Designing a minibinder against a bacterial tetratricopeptide repeat protein

The site on this bacterial tetratricopeptide repeat protein poses a problem of mixed chemistry. Its largely helical surface sets hydrophobic and aromatic side chains among lysines, glutamates and asparagines, so a binder has to cover the greasy parts without leaving polar groups stripped of water and unpaired.

Target sequence: MRSSIGSLLLTGLLLTSLASVWAKEVNFDEVLKNGNYMLQIGESEKAAAFFAAKVKKYPSSGACHTALGRALKRLGKLDQAKEEFKQATEVEPTFPDGFYEYGVLSESDKQWTQAAQAFEKYLELKPENAQRRTIEDRIQYCKGQ

Starting binder, a helical minibinder of 91 residues: SPILTILKIMVAVVTQVASEEDAKRLEYLAELTEDYFDILDVLEERAAKQIRNGEADSPETKRLIALIRKTRREIVRLITQLLSLMDRVLQ

All structures and effects described here come from computation, not from experiment. Each substitution is made in the binder and judged against the current lead, which at first is the starting design.

Y28, on the binder's second helix, rests against target V31 and hydrogen-bonds to the backbone of target N27. Is complex formation favoured or disfavoured by Y28S?

Result: Strongly disfavoured, in the prediction. The variant has no reliable binding pose, so its contacts cannot be read. Serine keeps a hydroxyl but lacks the ring, and is probably too short to cover the valine.

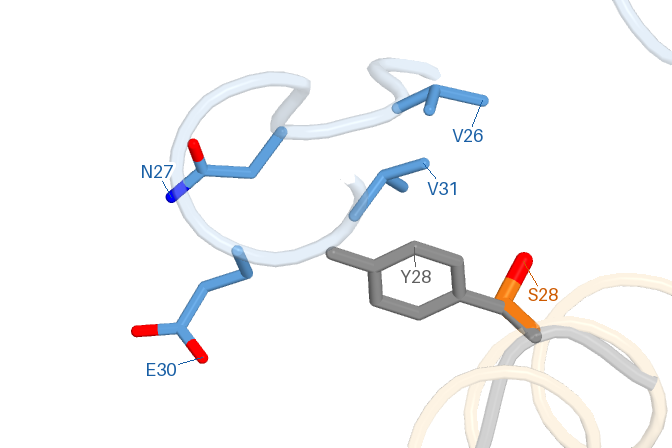
Y28S superimposed on the earlier pose near target V26, N27, E30 and V31, with the old side chain gray, the new one orange and target residues blue. In every panel, a dashed line is a polar contact in that particular model; the text goes by what most predictions agree on, which may be fewer bonds.

K70, on the third helix, only grazes target Y37. Is binding preserved in the K70R variant?

Result: Yes, predicted binding is essentially preserved. Arginine forms a hydrogen bond to target Y37, but this brings no clear gain, perhaps because water competes for such a bond. The lead keeps lysine.

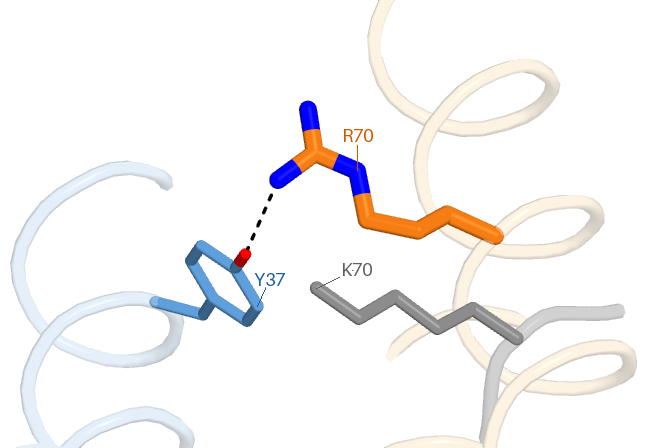
K70R beside target Y37.

R46, on the second helix, makes a salt bridge with target E43 and a hydrogen bond to the backbone of target I41. How does R46H rate as a modification?

Result: Beneficial, by the computed comparison, and this variant becomes the current lead. Histidine lies against target I41 and hydrogen-bonds to target E43. A compact, mostly uncharged ring may suit this spot better than a long, flexible cation, even at the cost of a salt bridge.

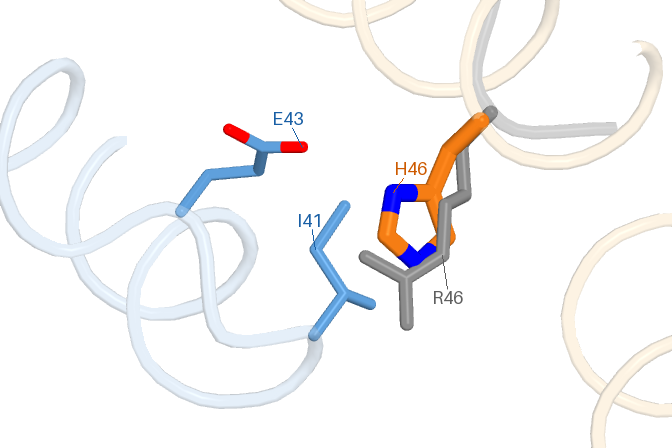
R46H with target I41 and E43.

K49, further along the second helix, has no lasting contact with the target. Does K49E hurt binding?

Result: Yes, predicted binding suffers badly. Glutamate finds no partner either, while binder H46 loses its packing on target I41, binder E31 on target Y58, and binder K24 on target W22. Direct contacts at position 49 do not explain this. One possibility is that the new negative charge repels target E43, the partner of nearby H46.

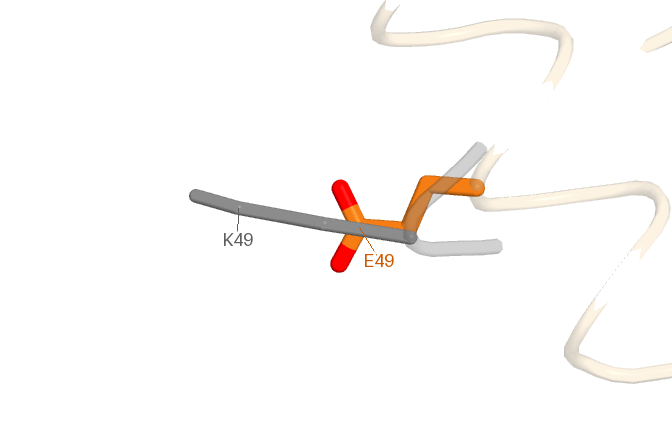
K49E, with no target residue close enough to be drawn.

In the current lead, Y28 still leans on target V31. Is complex formation favoured or disfavoured by Y28N?

Result: Heavily disfavoured in the model. Asparagine makes no stable contact, and the binder shifts, bringing its V42 against target M38 and E43 and taking its K24 off target W22. As with serine, a small polar group seems unable to replace the aromatic surface.

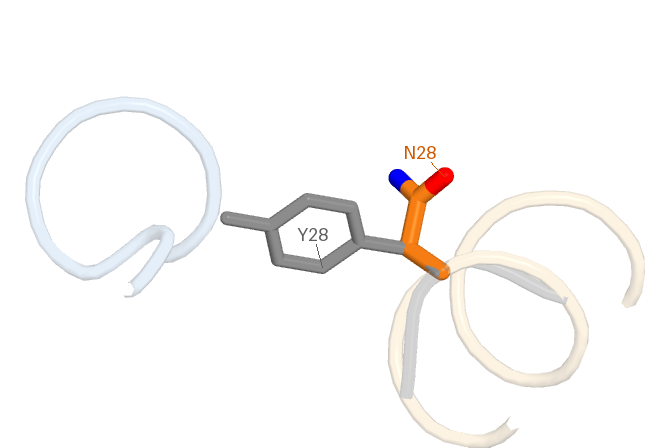
Y28N in superimposed designs, with no target residue close enough to be drawn.

V42, on the second helix, sits against target K46. Is binding preserved in the V42M variant?

Result: No, it is predicted to be greatly reduced, and no dependable pose emerges. Methionine is also hydrophobic but reaches further, so it may crowd a space that fits valine. Without a trustworthy structure, that remains a guess.

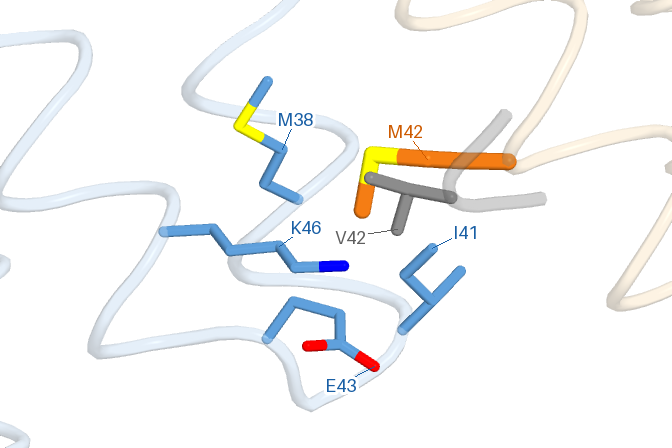
V42M among target M38, I41, E43 and K46.

How does Y28W, which enlarges the ring lying on target V31, rate as a modification?

Result: Most likely harmful to predicted binding, though less so than serine or asparagine. Tryptophan covers target E30 and V31, and new contacts appear from binder D35, Y36 and V42, but binder L32 loses its hold on target V31. Together the variants suggest that this position needs a ring, and that one larger than tyrosine's disturbs its neighbour.

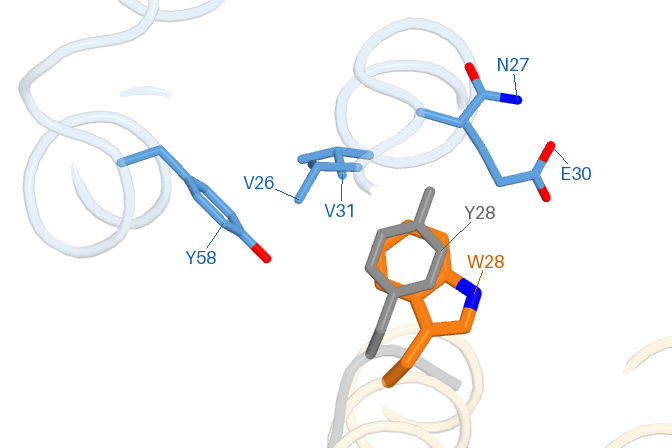
Y28W with target V26, N27, E30, V31 and Y58.

E20, early in the second helix, has no persistent target partner. Does E20Q hurt binding?

Result: No, it is computed to be essentially neutral. Glutamine also stays clear of the target, so the charge here appears to matter little. The lead is unchanged.

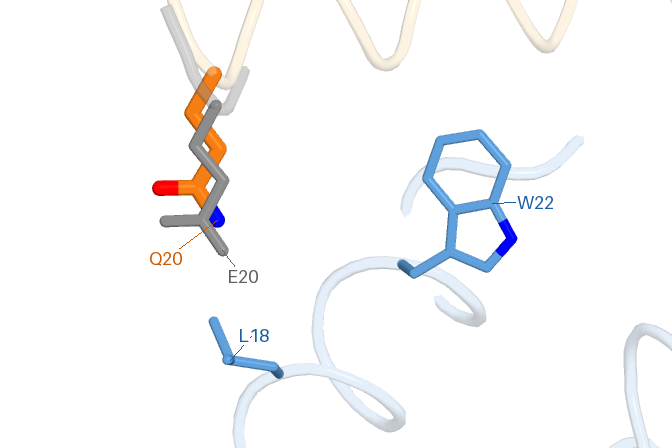
E20Q near target L18 and W22.

L67, on the third helix, packs against target Y37. Is complex formation favoured or disfavoured by L67I?

Result: Neither; predicted formation is about the same. Isoleucine, which branches closer to the backbone, only brushes target Y37. Snug packing here is apparently dispensable, and the lead retains leucine.

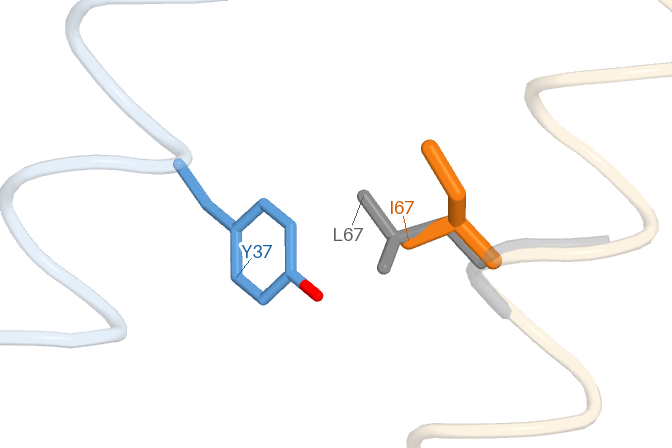
L67I in superimposed designs, beside target Y37.

L32, within the second helix, lies against target E30 and V31. Is binding preserved in the L32P variant?

Result: No, modelled binding falls sharply. Proline makes no lasting contact and the pose moves. Binder Y28 leaves target V31 and binder I39 leaves target Y37, while new contacts, including a salt bridge from binder E27 to target K57, fail to compensate. Proline lacks the backbone NH that a helix needs, so it probably distorts the main binding helix as well as removing leucine's packing.

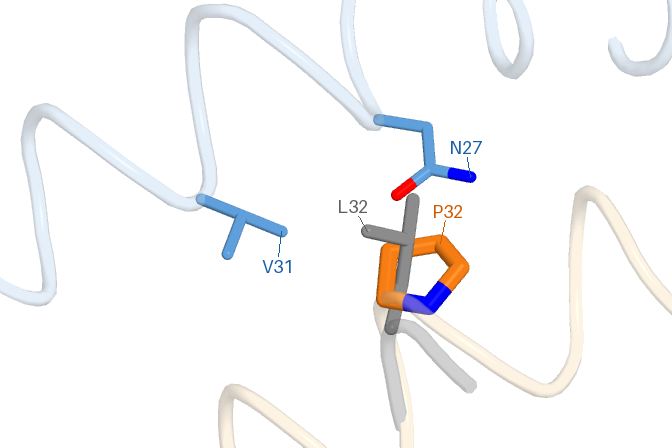
L32P in superimposed designs, near target N27 and V31.

D35, on the second helix, rests on target F50 and forms a salt bridge with target K54. How does D35N rate as a modification?

Result: Harmful, according to the prediction. Asparagine still touches target F50 and hydrogen-bonds to target K54, with further hydrogen bonds to target V31 and N34 that involve backbone atoms. Elsewhere, binder Y36 bonds to target K33 and binder L67 slips off target Y37. Since the two side chains are nearly the same shape, the likely cost is the lost negative charge opposite the lysine.

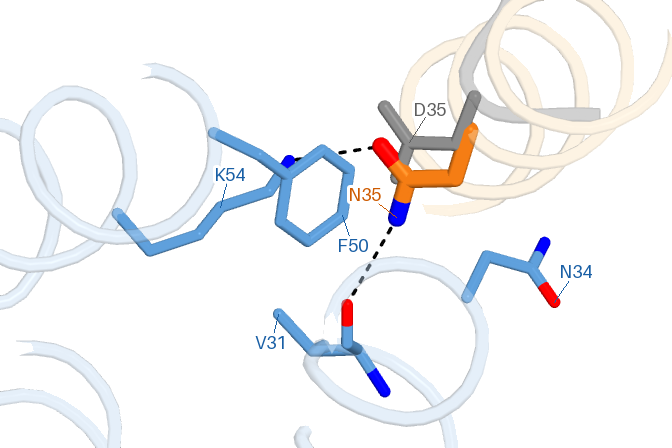
D35N with target V31, N34, F50 and K54.

H46 lies on target I41 and hydrogen-bonds to target E43. Does H46Y hurt binding?

Result: No, it is essentially neutral in the prediction, but the binder takes a different pose in which tyrosine just brushes target A52. The tie therefore does not show that tyrosine can do histidine's job at the original spot. Histidine stays in the lead.

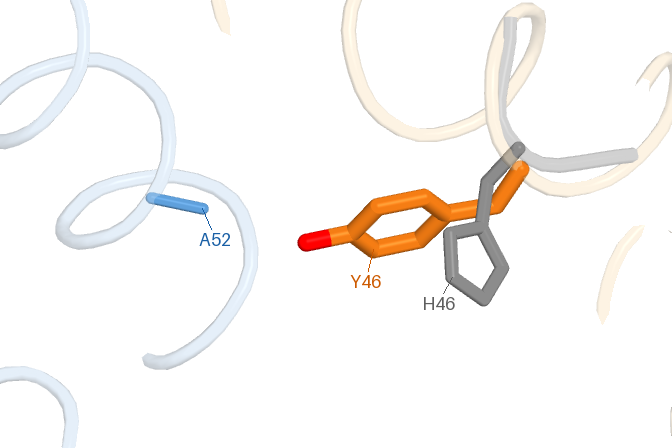
H46Y in superimposed designs, near target A52.

E31, on the second helix, forms salt bridges with target K54 and K57, packs against target K57 and Y58, and hydrogen-bonds to that tyrosine. Is complex formation favoured or disfavoured by E31A?

Result: Disfavoured, as computed. Alanine scarcely reaches target K57, and packing is also lost between binder L32 and target V31 and between binder K24 and target W22. This basic patch probably needs both the reach and the charge of glutamate, though alanine removes both at once and cannot separate them.

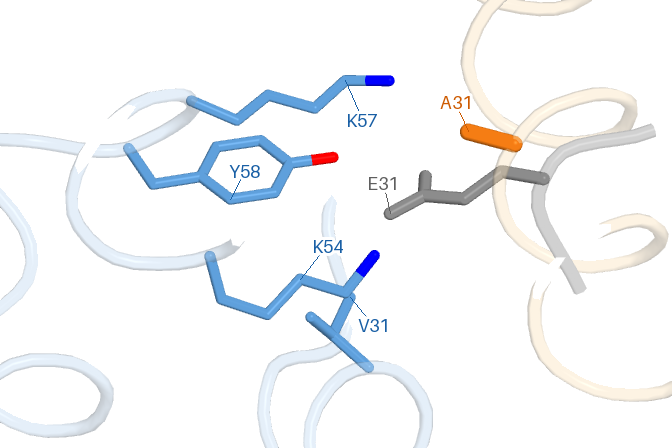
E31A with target V31, K54, K57 and Y58.

E45, on the second helix, makes only glancing contact with target K46. Is binding preserved in the E45Q variant?

Result: Yes, it is expected to be essentially preserved. Glutamine touches the lysine just as lightly, and binder K24 comes off target W22 at no evident cost. This charge seems less important than that of D35, and the lead remains as it is.

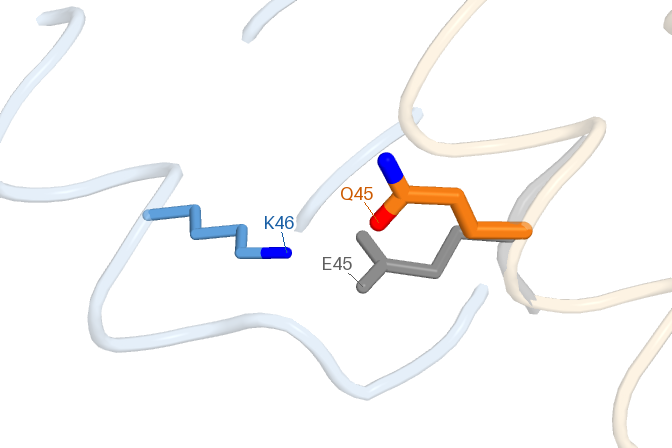
E45Q beside target K46.

R25, on the second helix, has no steady partner on the target. How does R25Q rate as a modification?

Result: Neutral, most likely, for predicted binding, and it is not carried forward. Glutamine grazes target K24. Binder Y28 also loses its packing on target V31 without a clear penalty, a hint that this contact alone does not explain the preference for tyrosine there.

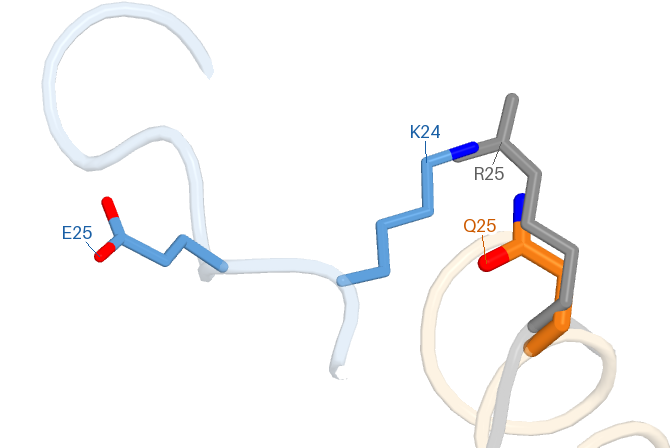
R25Q near target K24 and E25.

I39, in the middle of the second helix, packs against target N34, Y37 and M38. Does I39L hurt binding?

Result: No, it is predicted to help, and the variant becomes the current lead. Leucine touches the same target residues, but its surroundings change. Binder D35 gains a backbone hydrogen bond with target N34, binder V42 settles against target M38 and E43, and binder K70 no longer sits close to the like charge of target K33. Leucine favours helices more than isoleucine does and branches further out, which may let the helix seat better.

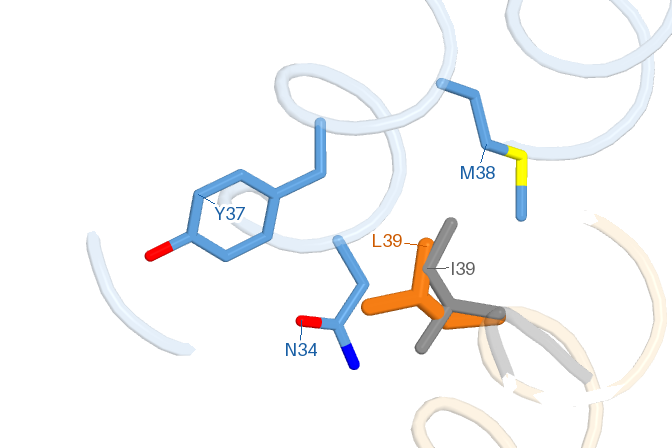
I39L with target N34, Y37 and M38.

Y36, on the second helix, hydrogen-bonds to target K33 and lies against target N34. Is complex formation favoured or disfavoured by Y36N?

Result: Neither; the model shows little difference. Asparagine hydrogen-bonds to target N34 instead, which suggests that a smaller polar residue can serve on this polar patch. The lead keeps tyrosine.

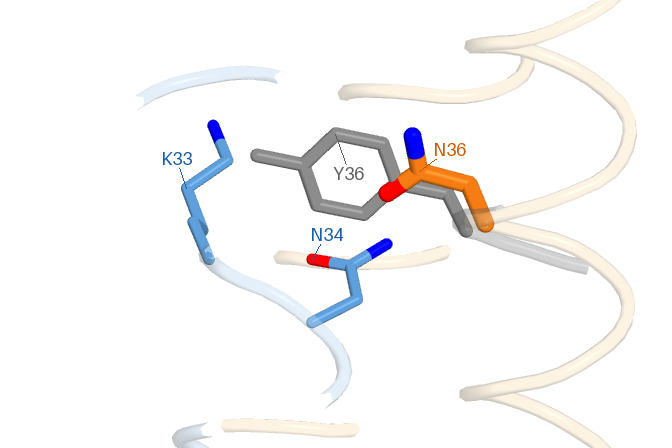
Y36N with target K33 and N34.

The best design overall is R46H+I39L. Its predicted binding is far better than that of the starting design, and its interface is modelled with confidence.

Final binder: SPILTILKIMVAVVTQVASEEDAKRLEYLAELTEDYFDLLDVLEEHAAKQIRNGEADSPETKRLIALIRKTRREIVRLITQLLSLMDRVLQ

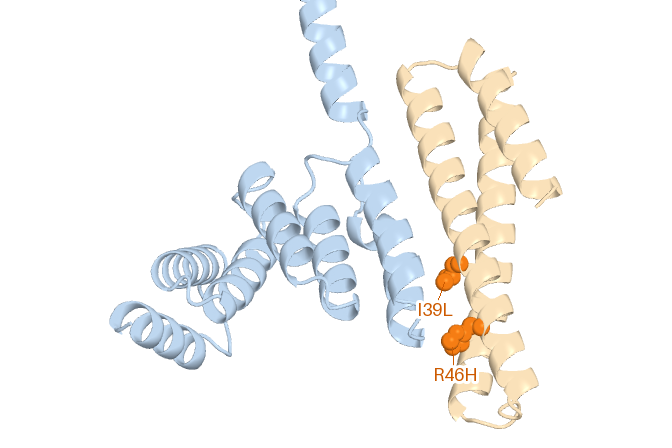
The final complex, with the target pale blue, the binder pale orange and the side chains that differ from the start as orange spheres.

For this target, the predictions favour an unbroken second helix carrying most of the interface. At one end, they favour tyrosine at binder position 28 and leucine at 32, by target E30 and V31, with the acidic E31 and D35 facing the target's K54, K57, F50 and Y58. In the middle, they favour leucine at 39 against target N34, Y37 and M38, and a compact valine at 42. At the far end, they favour histidine at 46 against target I41 and E43, and lysine at 49, which pairs with target E43 in the final model. The third helix adds contacts from L64 to target I41 and from L67 and K70 to target Y37.

Binder positions 20, 25, 36, 45, 67 and 70 tolerate the substitutions tried. The predictions argue against a small polar residue or tryptophan at 28, removing the acid at 31 or 35, proline at 32, methionine at 42 and a negative charge at 49.